Interviewer: The target is an Ig-like C2-type domain of human macrophage colony-stimulating factor 1 receptor: AYLNLSSEQNLIQEVTVGEGLNLKVMVEAYPGLQGFNWTYLGPFSDHQPEPKLANATTKDTYRHTFTLSLPRLKPSEAGRYSFLARNPGGWRALTFELTLR

The starting binder is a nanobody, numbered sequentially along its chain: QVQLVESGGGLVQPGGSLRLSCAASGFLSNFDVMAWFRQAPGKEREGVSWLIIVNGITTYVDSVKDRFTISRHNANNTVYLQMNMLKPEDTAIYYCAARNLRPGITSQDDADYWGQGTQVTVSS

The two are predicted to dock like this:
């Protein structure tokens, strides 16, 4: 069993209020995923973002791409975001940090 | 430096219950995971249960699922492991572990801090 998370993006990003932003996580998993989610960790808001997720599954049954979309970034949406995935082999999380420019 | 202090171990008969406590010297929100591991004599340390702070999910290895429950009390920065229906194979030193919240990958075997351990012995 394996479960690997990665991103082609810098994990720490400087971001600009009002611009669009997508956070993308690539997942390699065997056996397939049992669950996944995005979580906002703060510190600039206690609200979780509304689910604005676009999931993409490649034609390979073991590779997926998950996207969190922030189409017009608010100051309260800066901070840390974590993606967590689980399969029979365990769990992993990938955490991004967005700092205001 | 973060300190983790376990308590609550002891001797118990098969079928009995124990509750372990792990008091942290800092806020639990400073971690992305807190976990319980155990090590039986002559075996490698193994993960038992995880509290994944980033999303509040609790997970368990199959051998303890439905018998053990991990929980937290944020006001006193303490994590608990409620152990029910204990079996002789649960006999081990139980360790509390924590990982600092940071950007990047967090895996179930990651830990930055370890407690000294508390002995749990299940025998008739």
């Amino acid at each position: 069993a394996y479960l690997n998370l990665s991103s082609e993006q810098n994990l720490i990003q400087e971001v600009t209020v009002g611009e669009g932003l997508n956070l993308k996580v690539m997942v390699e998993a065997y056996p397939g995923l049992q669950g996944f989610n995005w979580t906002y960790l703060g510190p600039f808001s206690d609200h979780q973002p509304e689910p604005k997720l676009a999931n993409a599954t490649t034609k390979d049954t073991y590779r997926h791409t998950f996207t969190l979309s922030l189409p017009r970034l608010k100051p309260s949406e800066a901070g840390r975001y974590s993606f967590l995935a689980r399969n029979p082999g365990g769990w992993r999380a990938l955490t991004f940090e967005l700092t205001l420019r | 430096q973060v300190q983790l202090v376990e308590s609550g171990g002891g001797l118990v008969q098969p079928g009995g219950s124990l509750r372990l406590s792990c008091a942290a010297s800092g806020f639990l929100s400073n971690f992305d995971v807190m976990a319980w591991f155990r090590q039986a004599p002559g075996k490698e340390r193994e993960g038992v249960s995880w509290l994944i702070i980033v999303n509040g999910i609790t997970t368990y290895v199959d051998s303890v699922k439905d018998r053990f429950t991990i929980s937290r009390h944020n006001a006193n920065n303490t994590v608990y492991l409620q152990m029910n229906m204990l079996k002789p194979e649960d006999t081990a030193i139980y360790y509390c572990a924590a990982r600092n919240l940071r950007p990047g990958i967090t895996s179930q075997d990651d830990a930055d801090y370890w407690g000294q351990g508390t002995q749990v012995t299940v025998s008739s």

Designer: Every structure and effect described here comes from a computational prediction, not a measurement.

Interviewer: What happens with Ile52Leu/Gly104Asn/Ser107Asp in the binder?

Designer: Ile52 in CDR2 rests on target Leu84 and Trp91. In CDR3, Gly104 makes a backbone hydrogen bond with target Thr95, and Ser107 grazes target Trp91 and Arg92. The variant ranks far worse than the start. Leu52 and Asn104 keep the old contacts and Asp107 forms a salt bridge with target Arg92, while binder Ile105 leaves target Leu5. These changes do not readily explain so large a drop.

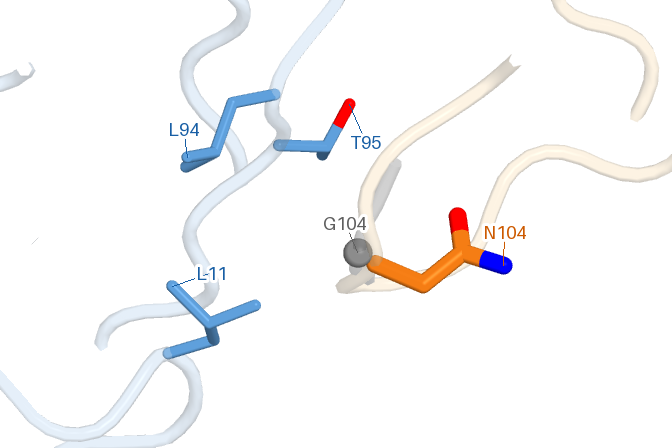
Gly104Asn near target Leu11, Leu94 and Thr95, with the old residue gray, the new one orange and the target blue. The close-ups each come from a single predicted structure, whose polar contacts are dashed; the text follows the consensus of the predictions, so the two can differ.

Interviewer: What about Pro103Trp/Gly104Asn/Ser107Asp?

Designer: Pro103, also in CDR3, lies against target Ile12. The predicted effect is strongly negative, and no reliable binding arrangement emerges. The two mutations shared with the previous variant may contribute, so tryptophan cannot be singled out.

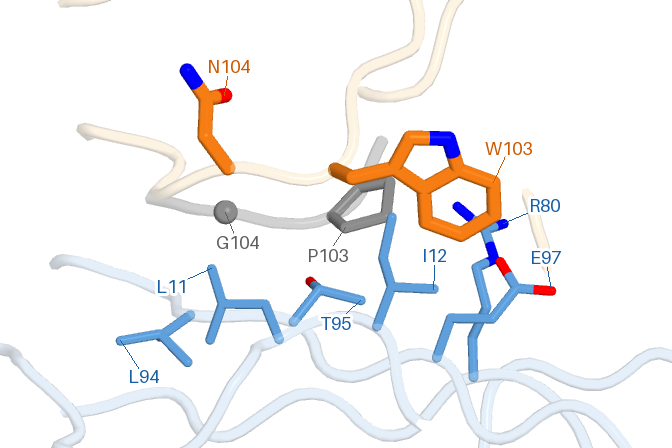
Pro103Trp/Gly104Asn near target Ile12, Thr95 and Glu97.

Interviewer: And Leu101Tyr/Ile105Leu/Ser107Glu, all in CDR3?

Designer: Leu101 touches target Arg80, Ile105 meets target Leu5 and Leu94, and Ser107 makes only glancing contact. The modelled interaction gets stronger, making this the best design so far. Tyr101 keeps target Arg80, reaches Thr95 and hydrogen-bonds to Glu97, while Leu105 retains only target Leu94. Glu107 settles against target Arg92, where its long acidic side chain plausibly suits the positive charge, though no mutation is isolated.

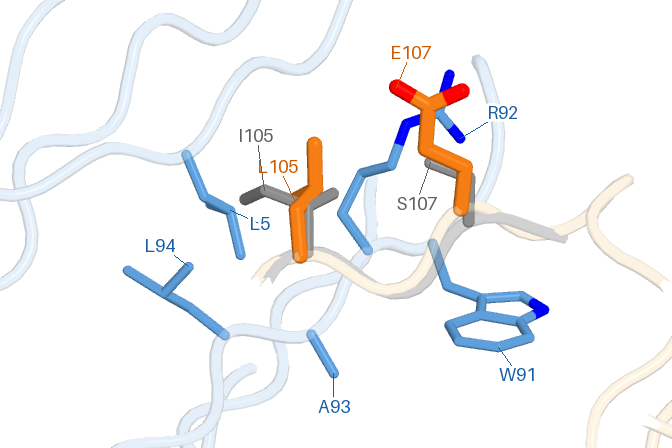
Ile105Leu/Ser107Glu near target Leu5, Arg92 and Leu94.

Interviewer: From that design, what does Leu105Ile/Thr106Ile/Glu107Arg do?

Designer: Leu105 and Glu107 touch target Leu94 and Arg92, respectively. Between them, Thr106 leans on target Trp91 and pairs with the backbone of target Ala93. The combination is predicted to be highly deleterious, and the binder cannot be placed with confidence. Arginine facing arginine could be repulsive, and losing threonine may also matter.

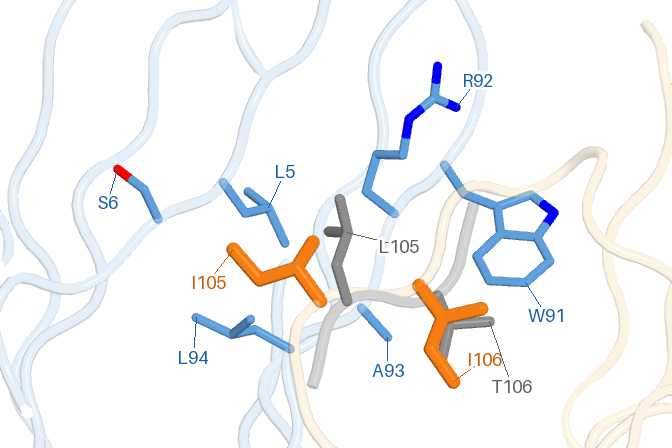
Leu105Ile/Thr106Ile overlaid on the earlier pose, near target Trp91, Ala93 and Leu94.

Interviewer: How does Val33Pro/Ile52Asp/Gly104Leu fare?

Designer: Val33 in CDR1 touches target Trp91, Ile52 sits by target Leu84 and Trp91, and Gly104 pairs with target Thr95. It ranks far worse, with no dependable pose. A charge on that hydrophobic patch is probably costly, and the other mutations might distort their loops.

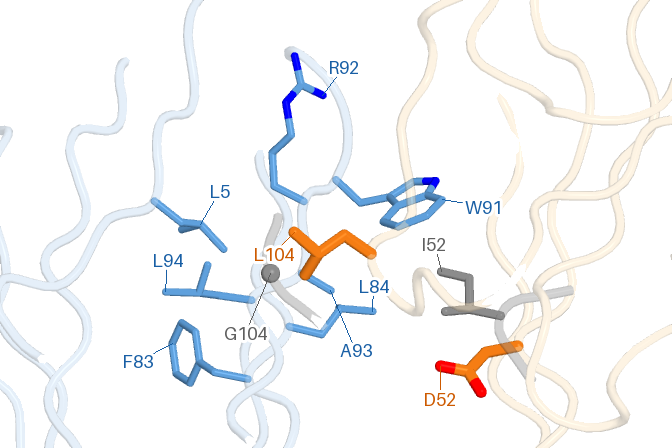
Ile52Asp/Gly104Leu overlaid on the earlier pose, near target Leu84, Trp91 and Leu94.

Interviewer: What about Arg99Ile/Tyr101Leu/Leu105Ile?

Designer: Arg99 in CDR3 has no stable partner, Tyr101 contacts target Arg80, Thr95 and Glu97, and Leu105 touches target Leu94. The predicted effect is positive, and this becomes the best design so far. Leu101 meets target Leu41 and hydrogen-bonds through its backbone to target Arg80, and Ile105 regains target Leu5. Binder Asp32 now touches target Leu41 and forms a salt bridge with target Arg80, while binder Trp50 reaches target Arg86. Since two mutations restore starting residues, Ile99 may help indirectly by changing how the loops sit.

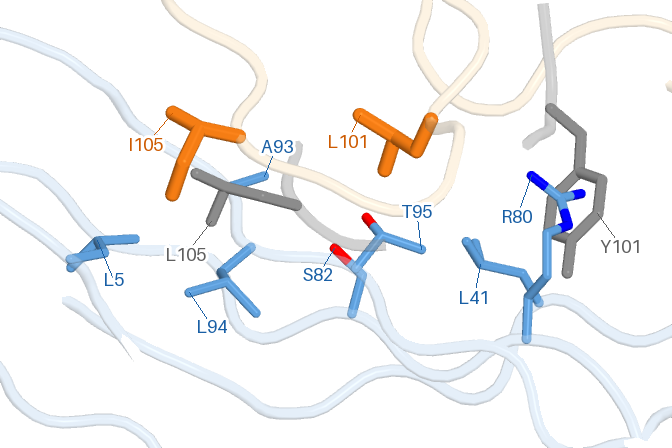
Tyr101Leu/Leu105Ile near target Leu5, Leu41 and Arg80, with the old binder overlaid on the new pose.

Interviewer: And Phe31Ile alone?

Designer: Phe31 in CDR1 has no lasting target contact in this design. The mutation is predicted to be neutral and is not kept. Ile31 finds no partner either, which probably explains the indifference.

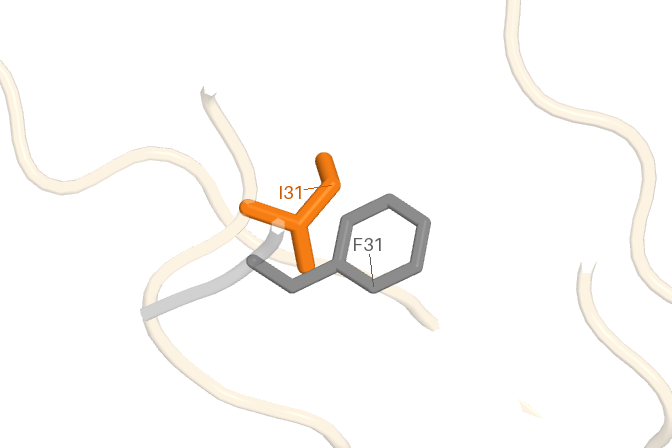
Phe31Ile, with no target residue close enough to be drawn.

Interviewer: What does Ile52Tyr/Asn55Ser/Leu101Asp do?

Designer: Ile52 touches target Leu84, its CDR2 neighbor Asn55 touches target Gln48, and Leu101 engages target Leu41 and Arg80. The modelled interaction gets much weaker. Tyr52 stays on target Leu84, Ser55 only brushes target Thr39, and Asp101 keeps the backbone bond but loses target Leu41. Binder Asp32 also leaves that leucine, and binder Trp50 and Tyr60 leave target Arg86. Poorer hydrophobic packing may be part of the cost.

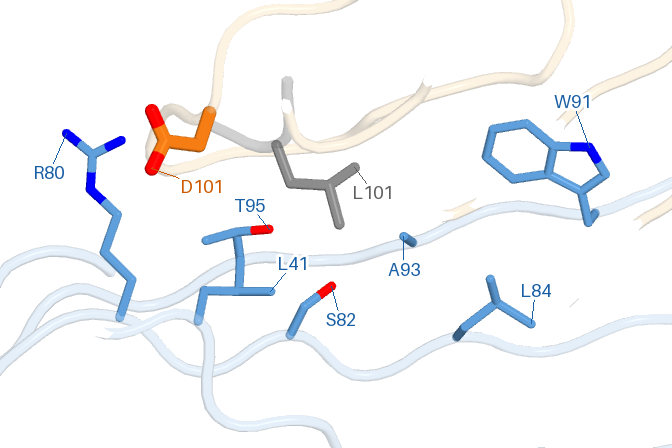
Leu101Asp near target Leu41 and Arg80.

Interviewer: How about Leu101Phe/Arg102Ile/Thr106Pro?

Designer: Leu101 sits against target Leu41 and Arg80, Arg102 skims target Thr95, and Thr106 pairs with target Ala93. This is predicted to be severely deleterious, leaving no trustworthy pose. Proline lacks an amide hydrogen and constrains the backbone, so it could disrupt that pairing, although the other mutations may contribute.

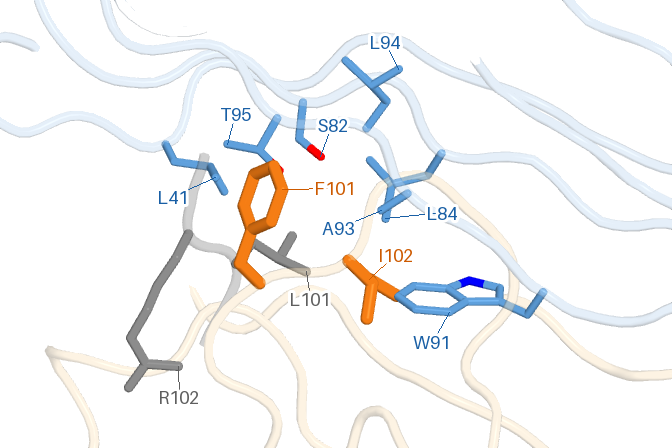
Leu101Phe/Arg102Ile overlaid on the earlier pose, near target Leu41, Ala93 and Thr95.

Interviewer: What happens with Asp32Phe?

Designer: Asp32 in CDR1 touches target Leu41 and makes the salt bridge with target Arg80. The mutation is predicted to be beneficial and gives the new best design so far. Phe32 itself has no steady contact, but binder Phe31 now lies against both those target residues, and binder Gln108 reaches target Gly90. Some contacts with target Leu84 and Arg86 disappear. The benefit seems indirect, perhaps from rearranging CDR1 to present Phe31.

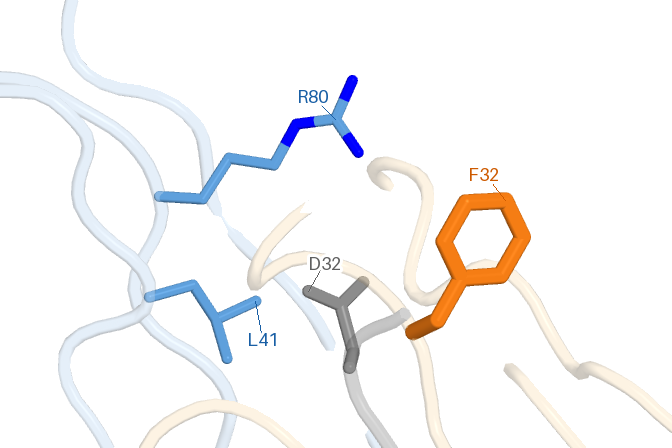
Asp32Phe near target Leu41 and Arg80.

Interviewer: And Phe31Pro/Val54Thr/Leu101Phe?

Designer: All three original residues, one from each CDR, converge on target Leu41, and Phe31 and Leu101 also engage target Arg80. The variant ranks far worse. Pro31 loses contact, Thr54 shifts to target Thr39, and Phe101 keeps target Leu41 without the backbone bond to Arg80. Binder Asn55 also loses a hydrogen bond to target Thr39. Breaking up this cluster likely outweighs the contacts gained elsewhere.

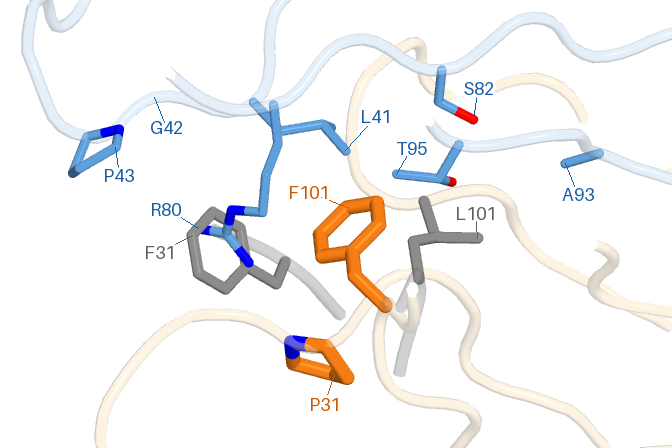
Phe31Pro/Leu101Phe near target Leu41, Pro43 and Arg80.

Interviewer: What about Phe31Leu?

Designer: Phe31 covers target Leu41 and Arg80. The modelled interaction is essentially unchanged, and phenylalanine stays. Leu31 reaches both partners, suggesting that this contact does not need an aromatic ring.

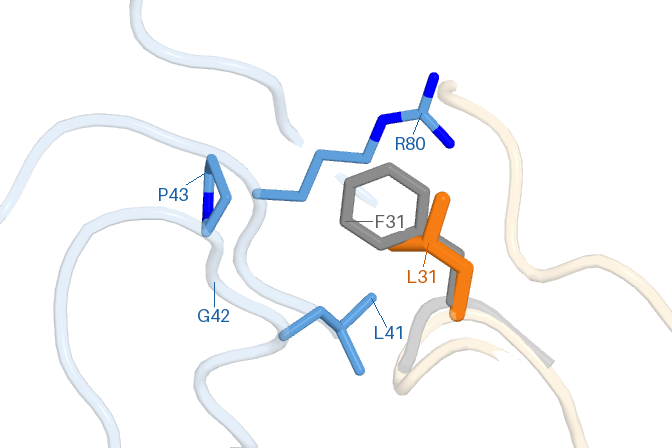
Phe31Leu near target Leu41, Pro43 and Arg80.

Interviewer: And Arg102Gln?

Designer: Arg102 only grazes target Arg80 and Thr95. The variant ranks about the same and is not carried forward. Gln102 is equally peripheral, so the positive charge appears dispensable.

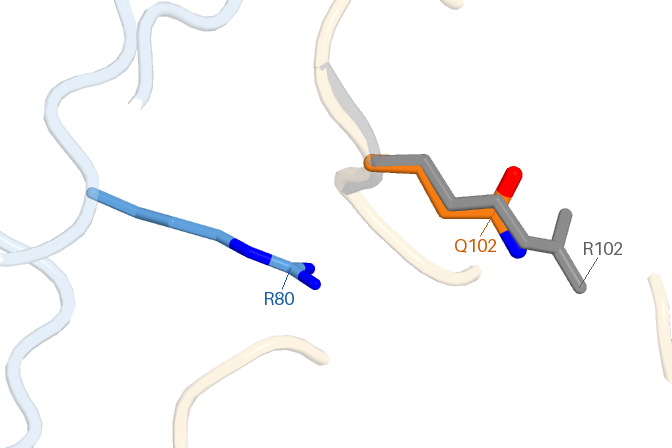
Arg102Gln near target Arg80.

Interviewer: How does Leu28Ile/Phe31Ile/Glu107Arg fare?

Designer: Leu28 in CDR1 has no steady partner, Phe31 rests on target Leu41 and Arg80, and Glu107 forms a salt bridge with target Arg92. The predicted effect is negative. Neither new isoleucine holds a contact, though binder Phe32 moves onto target Leu41, and Arg107 puts a like charge beside target Arg92. Both repulsion and the lost Phe31 packing are plausible causes.

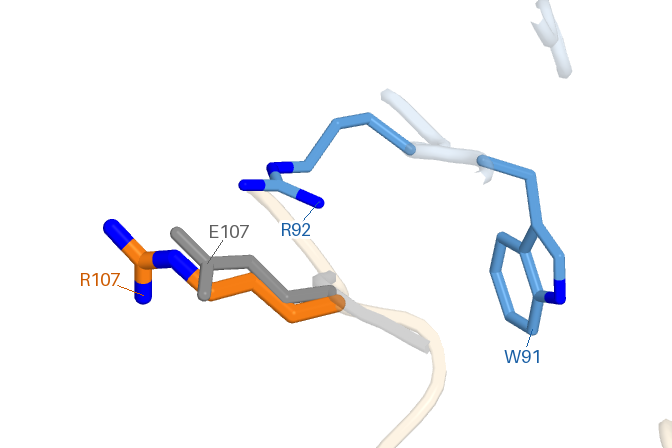
Glu107Arg near target Trp91 and Arg92.

Interviewer: What does Asn30Ser/Val54Ala/Ile99Met do?

Designer: Asn30 in CDR1 brushes target Leu41, Val54 presses against it, and Ile99 skims target Trp91. Together the mutations are predicted to be neutral, and none is kept. Ser30 hydrogen-bonds to the backbone of target Leu41, Ala54 still touches that residue, and Met99 meets target Trp91. Extra contacts need not improve a prediction.

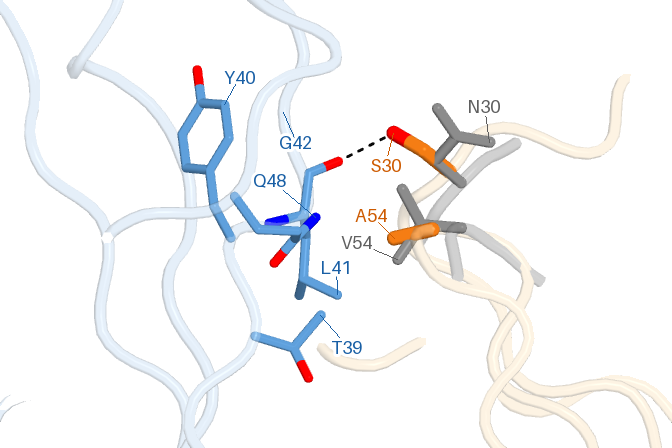
Asn30Ser/Val54Ala near target Thr39, Leu41 and Gln48.

Interviewer: What about Val54Ser/Asn55Ile/Gly104Asp?

Designer: Val54 touches target Leu41, Asn55 hydrogen-bonds to target Thr39, and Gly104 pairs with target Thr95. This ranks about level with the best design so far, which stays. Ser54 and Asp104 preserve their contacts, Ile55 lies against target Thr39 and Gln48, and binder Ile105 loses target Leu5. Position 104 can apparently accept a side chain, perhaps because its bond uses the backbone.

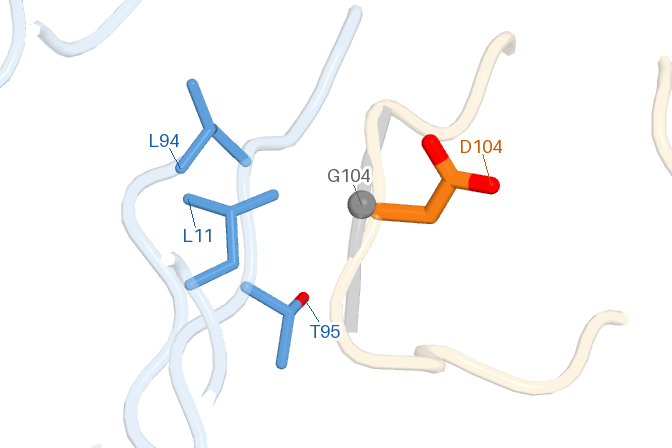
Gly104Asp near target Leu11, Leu94 and Thr95.

Interviewer: And Leu101Asp/Arg102Lys/Pro103Arg?

Designer: Leu101 engages target Leu41 and Arg80, Arg102 is peripheral, and Pro103 rests on target Ile12 and Glu97. The modelled interaction gets weaker. Lys102 stays peripheral, while Asp101 and Arg103 gain salt bridges with target Arg80 and Glu97, respectively. However, Arg103 also approaches the positive target Arg80, and binder Phe31 loses both partners, which may outweigh the new bridges.

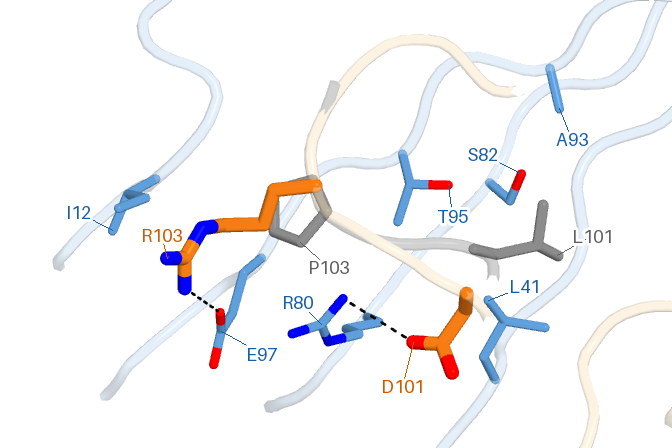
Leu101Asp/Pro103Arg near target Ile12, Leu41, Arg80 and Glu97.

Interviewer: What happens with Val54Pro/Ile99Ala/Gln108Pro?

Designer: Val54 touches target Leu41 and Ile99 grazes target Trp91. Gln108 in CDR3 lies against target Gly90 and Trp91, hydrogen-bonding to the latter's backbone. The combination is predicted to be deleterious. Pro54 shifts to target Thr39, Ala99 has no stable contact, and Pro108 touches target Trp91 without the hydrogen bond. Binder Glu107 loses its salt bridge and binder Phe31 leaves target Arg80, so the mutations may disturb the loops more widely.

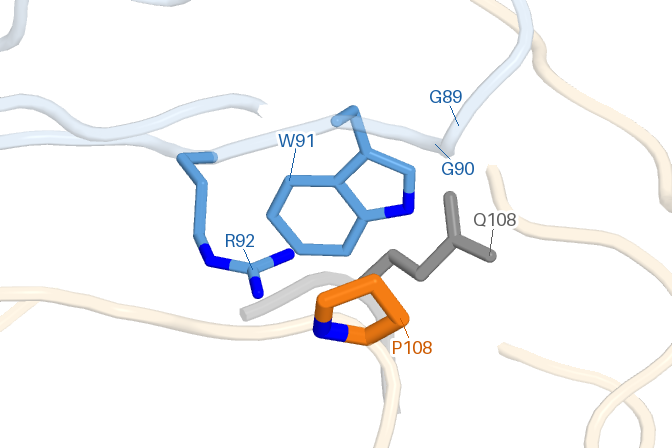
Gln108Pro near target Gly90, Trp91 and Arg92.

Interviewer: Which design is best overall?

Designer: The one carrying Asp32Phe/Arg99Ile/Ser107Glu, which ranks far better than the start and has a confidently predicted interface: QVQLVESGGGLVQPGGSLRLSCAASGFLSNFFVMAWFRQAPGKEREGVSWLIIVNGITTYVDSVKDRFTISRHNANNTVYLQMNMLKPEDTAIYYCAAINLRPGITEQDDADYWGQGTQVTVSS

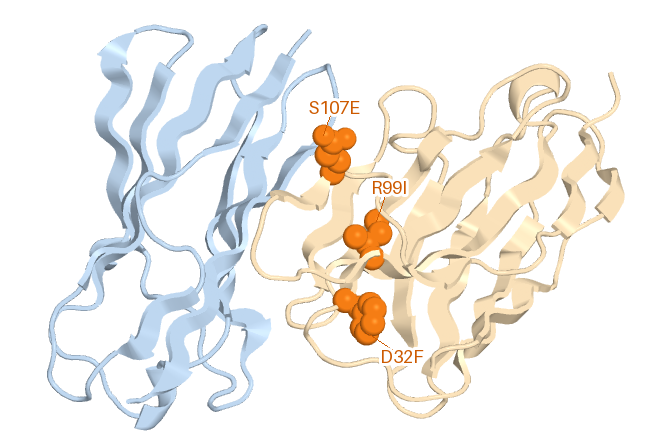
The final complex, with the target pale blue, the binder pale orange and the side chains that differ from the start as orange spheres.

Interviewer: What does this target want from a binder?

Designer: The predictions favor a CDR3 that runs along the target's strand, with binder positions 104 and 106 pairing backbone to backbone with target Thr95 and Ala93. Nonpolar Pro103 and Ile105 cover target Ile12, Leu5 and Leu94, while binder Trp50, Thr106 and Gln108 surround target Trp91, the glutamine adding a hydrogen bond. Glutamate at binder position 107 suits target Arg92, whereas aspartate and arginine there appear only in variants that rank worse.

They also favor hydrophobic cover for target Leu41 and Arg80, from leucine at binder position 101 and phenylalanine or leucine at 31. Binder Val54 and Asn55 border this patch and tolerate some substitution, and Phe32 and possibly Ile99 seem to help indirectly.

The changes to avoid, with the caution that each comes alongside others, are aspartate at binder positions 52 or 101, positive charge facing the target's arginines, and new prolines in the contacting loops.